User: The target is 3-dehydroquinate dehydratase 1.

Target sequence: MSNIIIVINGPNLNMLGKREPGIYGGKTLKDIENDCVNAGADLGFSVEFRQSNHEGVLVDWLHEAGERAAGVVINPGAYSHTSIALHDAIRAISTPVVEVHISNIHAREEFRHKSMVSPAAKGMICGFGPYGYVMALHALKNITA

Starting antibody Fv, numbered sequentially along each chain: VH: QVQLQESGPGLVKPSETLSLTCTVSGFDNSNYSWHWVRQAPGKGLEWLGVIYYYGDTDYNTPFTSRLTISVDTSKNQFSLKLSSVTAADTAVYYCARQDKSTILHWGQGTLVTVSS VL: EIVLTQSPDFQSVTPKEKVTITCRASQSIYGSLHWYQQKPDQSPKLLIKHADQLLSGIPSRFSGSGSGTDFTLTINSLEAEDAATYYCQQSFDYPLTFGQGTKLEIK

Predicted starting complex, target first:
Amino acid sequence: MSNIIIVINGPNLNMLGKREPGIYGGKTLKDIENDCVNAGADLGFSVEFRQSNHEGVLVDWLHEAGERAAGVVINPGAYSHTSIALHDAIRAISTPVVEVHISNIHAREEFRHKSMVSPAAKGMICGFGPYGYVMALHALKNITA
Amino acid sequence: QVQLQESGPGLVKPSETLSLTCTVSGFDNSNYSWHWVRQAPGKGLEWLGVIYYYGDTDYNTPFTSRLTISVDTSKNQFSLKLSSVTAADTAVYYCARQDKSTILHWGQGTLVTVSS
Amino acid sequence: EIVLTQSPDFQSVTPKEKVTITCRASQSIYGSLHWYQQKPDQSPKLLIKHADQLLSGIPSRFSGSGSGTDFTLTINSLEAEDAATYYCQQSFDYPLTFGQGTKLEIK
Repeated sequence: MSNIIIVINGPNLNMLGKREPGIYGGKTLKDIENDCVNAGADLGFSVEFRQSNHEGVLVDWLHEAGERAAGVVINPGAYSHTSIALHDAIRAISTPVVEVHISNIHAREEFRHKSMVSPAAKGMICGFGPYGYVMALHALKNITA
Repeated sequence: QVQLQESGPGLVKPSETLSLTCTVSGFDNSNYSWHWVRQAPGKGLEWLGVIYYYGDTDYNTPFTSRLTISVDTSKNQFSLKLSSVTAADTAVYYCARQDKSTILHWGQGTLVTVSS
Repeated sequence: EIVLTQSPDFQSVTPKEKVTITCRASQSIYGSLHWYQQKPDQSPKLLIKHADQLLSGIPSRFSGSGSGTDFTLTINSLEAEDAATYYCQQSFDYPLTFGQGTKLEIK
């Protein structure tokens, strides 16, 4: 049984902590990576932490996770609201996927209220800042136990 | 079981457009990515680009201005057009299908020579 | 662009011996590394996906290992039919890239 969790981050998340601190706070993506690796280790997981601005890469990583990972944490960025490709990729794999958003997307613009990803995912966590990633790792521990 | 076969002219003049078609048989075209890879004589494999089932493409950086990959689902075909070719574009061209996260099924390859 | 460097470029090998081919990535690609075999005048054939997952129908003498930047393809008891060029390929990021190849010949 795999203990690998792949944490996937979509577009513009590489700029976290450098832009829009009023929405996302001051943590960088590297800070979140460290939090995930440490929390994952405490849960018995080996965390792989990845980011891409390219939809095709995110799709390929979801397919890879279906072949080698125990679970996925995904923050799809803006693709959450538009990507049928990510939706279909998640439906194509049996690996549990938890969607994460740093902000409460339901408290933002109306076009952010809908996620194409969440209907295919096991669940979604939003509005708890970077800690949402750690919450998702705990959720995956419970689902995969 | 999927089968891929490249077709097109084996000789192309410099500055013209290299055009190849990959015919796919035994297959439903949903949920796959389609690649072109080439191999110059005596050299290694070079990835050219991919087209996704939903129509988007990604191209290797040196080819972004010259390469077009397209799909015709009604004919079970996808194609490559490489404009402004030179002798450096002489290679065996392979079409391939990505299954899940890996390129698994390859065509037989077709040699294209760029020569005056 | 992720560069994959294979070693050795060429190896002449006696049948029944163990063969090791390495692939080093210019940055971590975790386990997103695949191995292909290409015989003369043939298309590449996928042997191993995701660093260590042997494809159905590939002889068990082939195995793969590694993670991060350093990967190994092993042939535990070389057969004459294993004479070929071997390529590693990464699927971690675009552009997809291949190693330069390792040619194995039979002594």

Reply: The structures and changes in binding described here are all computed predictions, not measurements.

User: What happens on changing light-chain serine 32 to lysine?

Reply: The design is a poorer predicted binder than the start. In CDR-L1, Ser32 hydrogen bonds to the target's Glu64. Lysine has a complementary charge but may be too long, though its contacts cannot be modelled reliably.

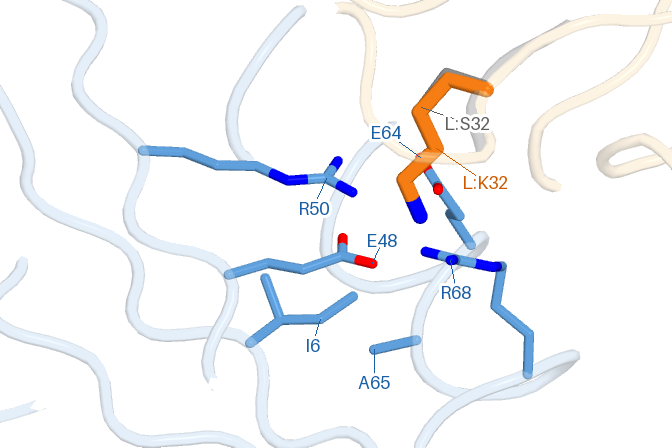
Light-chain serine 32 to lysine is laid onto the earlier pose, with the old side chain gray, the new one orange and target residues, including Glu64 and Arg68, blue. Each close-up shows one of several predicted models, with close polar atoms joined by dashes; a bond that most other predictions lack is treated as absent in the text.

User: And heavy-chain aspartate 28 to leucine?

Reply: This too is a poorer predicted binder. Asp28, in CDR-H1, has no stable contact with the target, and the variant's placement is uncertain, so the contacts do not explain the result.

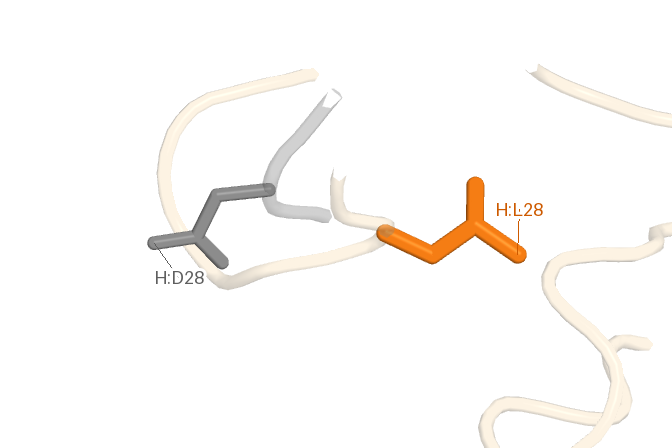
Heavy-chain aspartate 28 to leucine is overlaid on the earlier pose, with no target residue near enough to draw.

User: What about light-chain lysine 49 to leucine?

Reply: Leucine makes a poorer predicted binder, so the start remains the best design so far. Framework residue Lys49 forms a salt bridge with target Glu67. The variant has no dependable pose, but an uncharged side chain cannot keep that bridge, a likely cost.

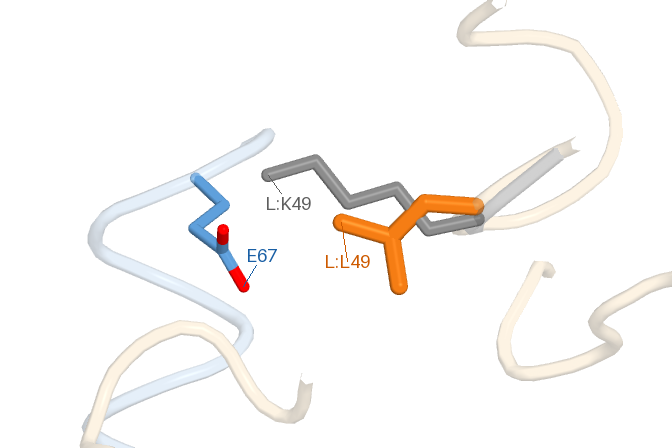
Light-chain lysine 49 to leucine is superimposed on the earlier pose beside target Glu67.

User: How does light-chain leucine 96 to arginine fare?

Reply: It gives a far better predicted binder, which becomes the best design so far. Leu96, in CDR-L3, makes no consistent target contact, whereas arginine forms a salt bridge with Asp60 on a target helix. Its reach and positive charge probably account for the gain, and the change is carried forward.

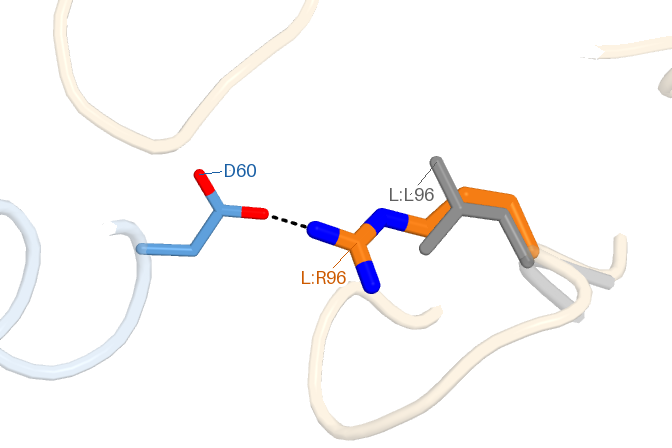
Light-chain leucine 96 to arginine is shown with target Asp60.

User: What does light-chain phenylalanine 92 to arginine do?

Reply: The result is a much poorer predicted binder than the best design so far. Phe92, in CDR-L3, rests against the target's Arg50 and Trp61. Arginine keeps the packing and backbone hydrogen bond with Trp61, but brings a positive charge close to Arg50, which suggests repulsion.

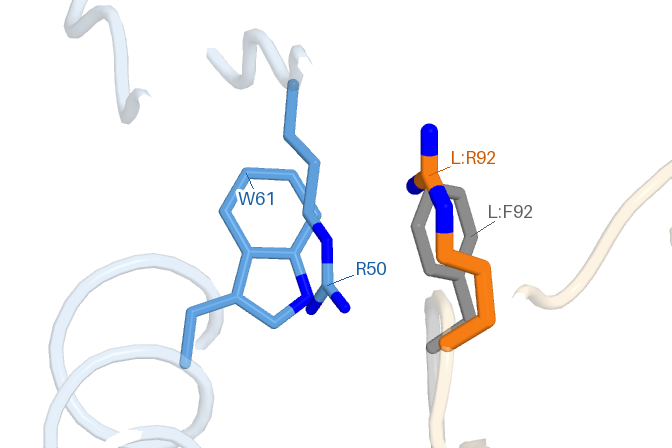
Light-chain phenylalanine 92 to arginine appears with target Arg50 and Trp61.

User: And heavy-chain glutamine 98 to arginine?

Reply: That design is a far poorer predicted binder. Gln98, in CDR-H3, hydrogen bonds to target Asp60, while the arginine variant cannot be placed with confidence. With light-chain Arg96 already at that aspartate, another long, positive side chain may be hard to accommodate.

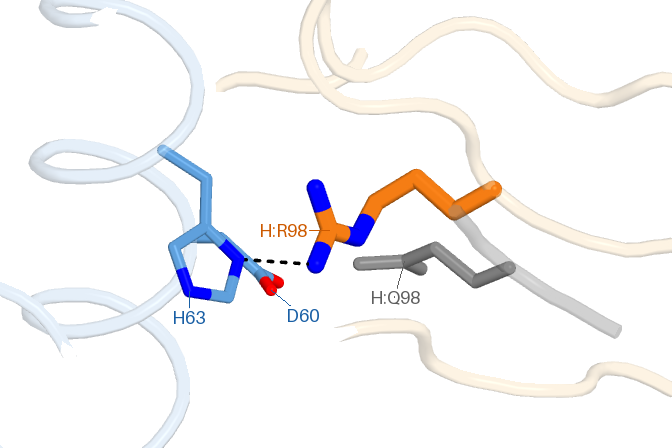
Heavy-chain glutamine 98 to arginine is drawn with target Asp60 and His63.

User: What comes of changing light-chain arginine 96 to serine?

Reply: Serine leaves a much poorer predicted binder. The salt bridge to target Asp60 disappears, and no lasting contact replaces it. Neither leucine nor serine engages the target steadily from here, which supports the value of the charge pair. Arg96 stays.

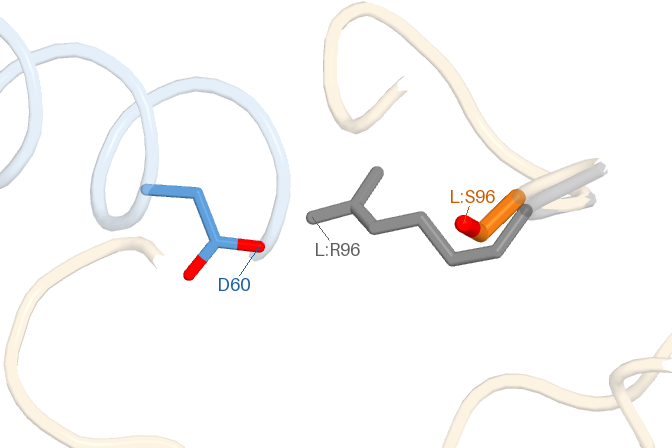
Light-chain arginine 96 to serine is shown beside target Asp60.

User: How about heavy-chain serine 101 to threonine?

Reply: It is a far poorer predicted binder. Ser101, in CDR-H3, lies against the target's His63 and Glu64 and hydrogen bonds to Glu67. Threonine touches Asp60, His63 and Glu64 but lacks the hydrogen bond. Its extra methyl group may disturb a close fit against the helix.

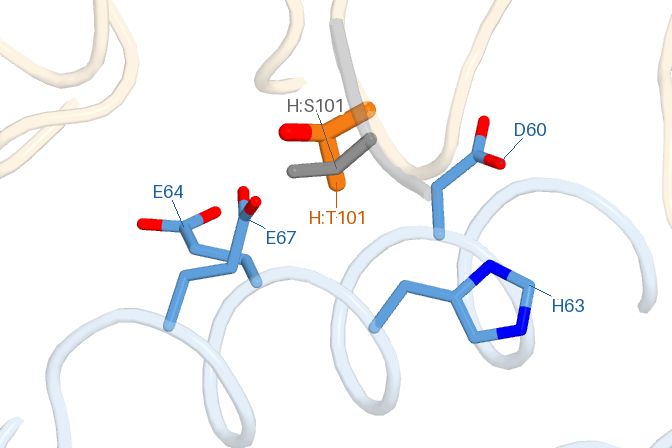
Heavy-chain serine 101 to threonine appears with target Asp60, His63, Glu64 and Glu67.

User: What about light-chain serine 32 to lysine, now with light-chain Arg96 present?

Reply: In this setting it makes a much poorer predicted binder. Ser32's hydrogen bond to target Glu64 is again given up, and no trustworthy pose emerges. Both results suggest that a nearby acid is not enough to make lysine fit.

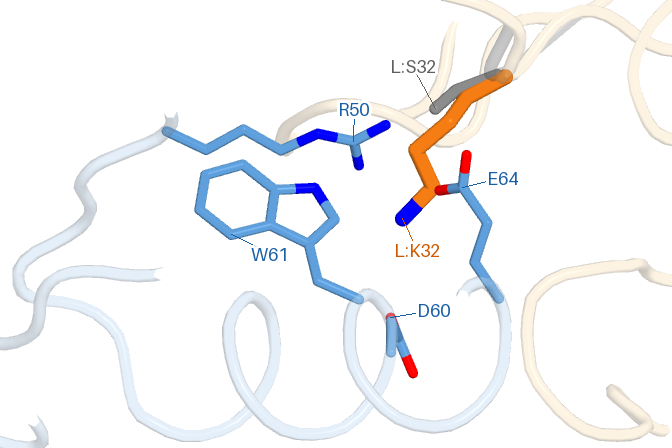
Light-chain serine 32 to lysine is laid onto the earlier pose, with target Arg50, Asp60, Trp61 and Glu64.

User: And light-chain tyrosine 30 to valine?

Reply: A far poorer predicted binder results. Tyr30, in CDR-L1, lies across Glu48 and Arg50 on a target strand and hydrogen bonds to the backbone of Phe49. Valine retains only the Glu48 contact, presumably because it lacks the ring's reach and the hydroxyl. Heavy-chain Ser101 also loses its packing against target His63.

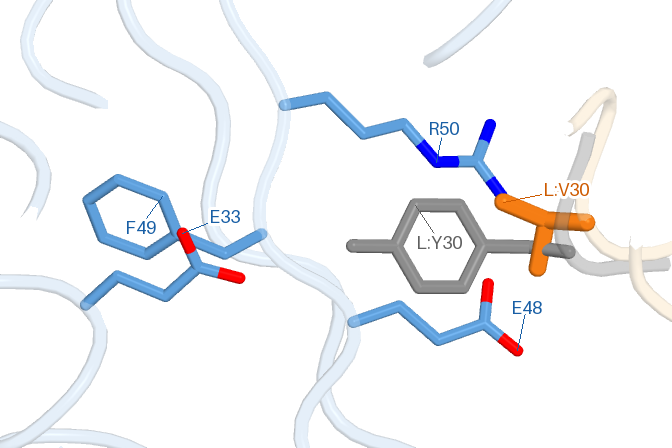
Light-chain tyrosine 30 to valine is drawn with target Glu33, Glu48, Phe49 and Arg50.

User: What does heavy-chain serine 101 to glutamine give?

Reply: It gives a much poorer predicted binder. The model is too uncertain to say what replaces serine's contacts with target His63, Glu64 and Glu67. Threonine and glutamine are both larger than serine, so limited room could explain both outcomes.

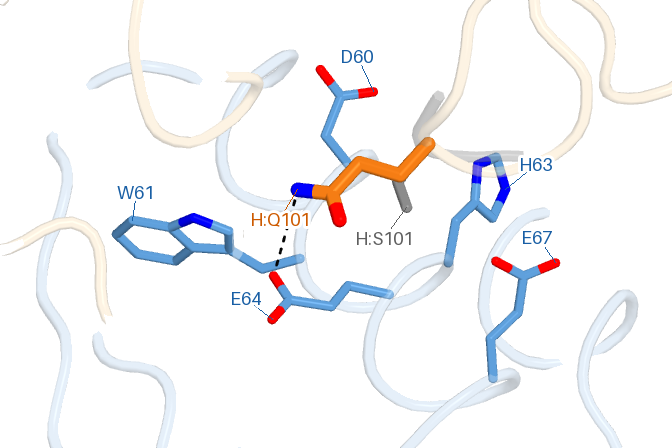
Heavy-chain serine 101 to glutamine is shown among target Asp60, Trp61, His63, Glu64 and Glu67.

User: How does light-chain glycine 31 to tryptophan turn out?

Reply: This design is a far poorer predicted binder. Gly31, in CDR-L1, only grazes the target's Glu48, Glu64 and Arg68. Tryptophan may crowd them or distort the loop, but without a reliable pose that remains an inference.

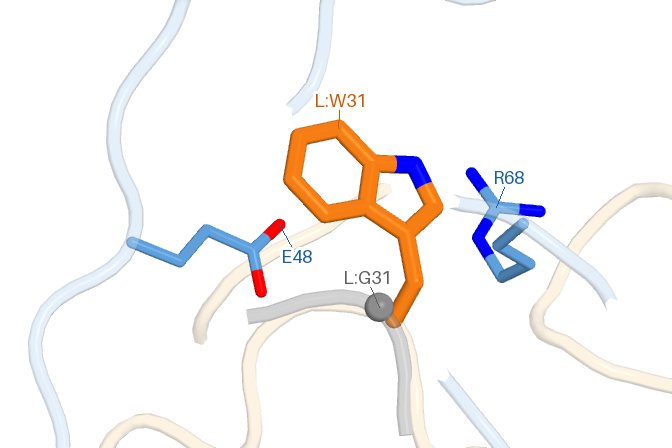
Light-chain glycine 31 to tryptophan appears with target Glu48 and Arg68.

User: And heavy-chain tyrosine 54 to glutamine?

Reply: Glutamine here makes a much poorer predicted binder. Tyr54, in CDR-H2, sits against Ala85 on a target helix, which glutamine scarcely reaches. A broad aromatic ring probably covers that small nonpolar side chain better than a flexible amide does.

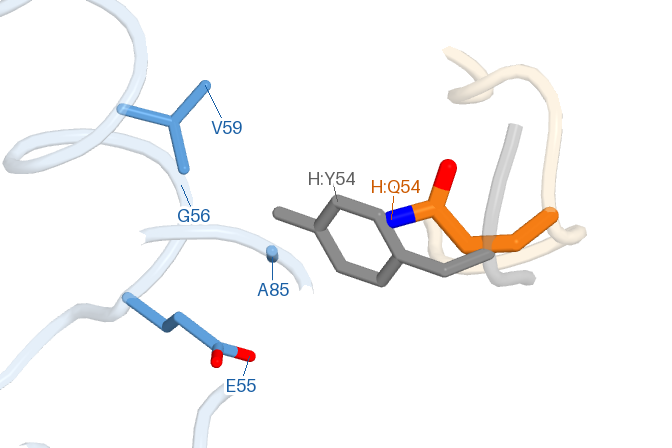
Heavy-chain tyrosine 54 to glutamine is drawn with target Glu55, Gly56, Val59 and Ala85.

User: What about its neighbour, heavy-chain tyrosine 53 to lysine?

Reply: That is a poorer predicted binder. Tyr53 hydrogen bonds to target Asp88 in the starting design, but only brushes Ala85 and Asp88 in the best design so far. Lysine makes no persistent contact despite the nearby acid. Such light contacts explain the decline only in part.

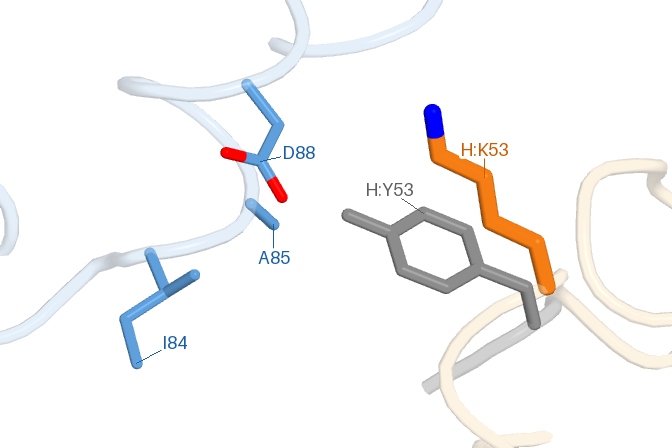
Heavy-chain tyrosine 53 to lysine is shown with target Ile84, Ala85 and Asp88.

User: What happens with heavy-chain glutamine 98 to histidine?

Reply: Histidine yields a poorer predicted binder. It trades glutamine's hydrogen bond to target Asp60 for faint contact with Asp60 and His63. Meanwhile, heavy-chain Lys100 gains a hydrogen bond to the backbone of target Ala92 but stops packing against Glu67. Taken with the arginine result, this suggests that glutamine's amide has the geometry to suit Asp60.

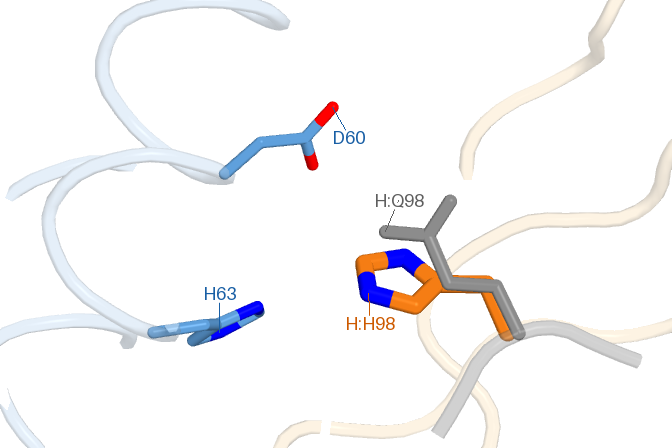
Heavy-chain glutamine 98 to histidine appears beside target Asp60 and His63.

User: And heavy-chain aspartate 58 to tyrosine?

Reply: The design is a better predicted binder and becomes the best design so far. Asp58, in CDR-H2, has no regular target contact, while tyrosine settles against the target's His54 and Gly56, where a loop meets a helix, and hydrogen bonds to the Gly56 backbone. These gains apparently outweigh the loss of heavy-chain Ser101's hydrogen bond to target Glu67.

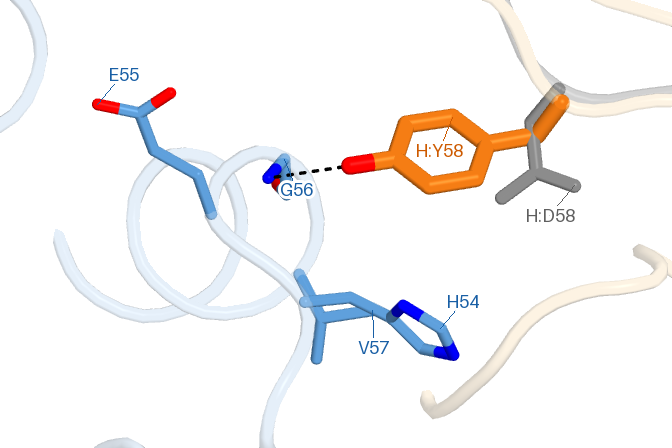
Heavy-chain aspartate 58 to tyrosine is drawn with target His54, Glu55, Gly56 and Val57.

User: Which design is best overall?

Reply: It is the one combining light-chain leucine 96 to arginine with heavy-chain aspartate 58 to tyrosine. It is a far better predicted binder than the start, and its interface is modelled with confidence.

Its sequence is: VH: QVQLQESGPGLVKPSETLSLTCTVSGFDNSNYSWHWVRQAPGKGLEWLGVIYYYGDTYYNTPFTSRLTISVDTSKNQFSLKLSSVTAADTAVYYCARQDKSTILHWGQGTLVTVSS VL: EIVLTQSPDFQSVTPKEKVTITCRASQSIYGSLHWYQQKPDQSPKLLIKHADQLLSGIPSRFSGSGSGTDFTLTINSLEAEDAATYYCQQSFDYPRTFGQGTKLEIK

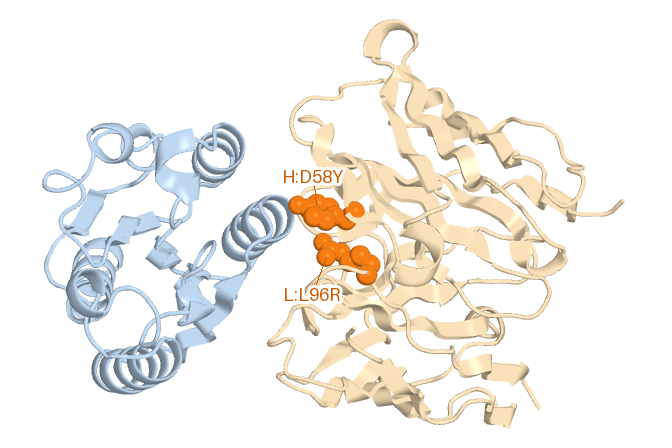
The whole complex shows the target in pale blue and the binder in pale orange, with light-chain Arg96 and heavy-chain Tyr58 as orange spheres.

User: What does this target want from a binder?

Reply: The predictions favor well-placed partners for the target's acidic helix face. Light-chain Arg96 and Lys49 supply positive charges for target Asp60 and Glu67, while heavy-chain Gln98 and light-chain Ser32 offer neutral hydrogen-bonding groups to Asp60 and Glu64. At heavy-chain position 101, serine's small size may matter more than its hydrogen bond, which the best design lacks.

Around that core, they favor aromatic rings: light-chain Tyr30 on the target strand from Glu48 to Arg50, light-chain Phe92 on target Arg50 and Trp61, heavy-chain Tyr53 and Tyr54 near target Asp88 and Ala85, and heavy-chain Tyr58 on target His54 and Gly56.

They argue against replacing those rings, adding bulk at light-chain Gly31 or heavy-chain Ser101, and placing positive charge beside target Arg50. Nor is a nearby acid sufficient reason to add a basic residue: lysine at light-chain 32 or heavy-chain 53 and arginine at heavy-chain 98 all make poorer predicted binders. Positive charge is favored where the side chain has the room and reach to form a salt bridge.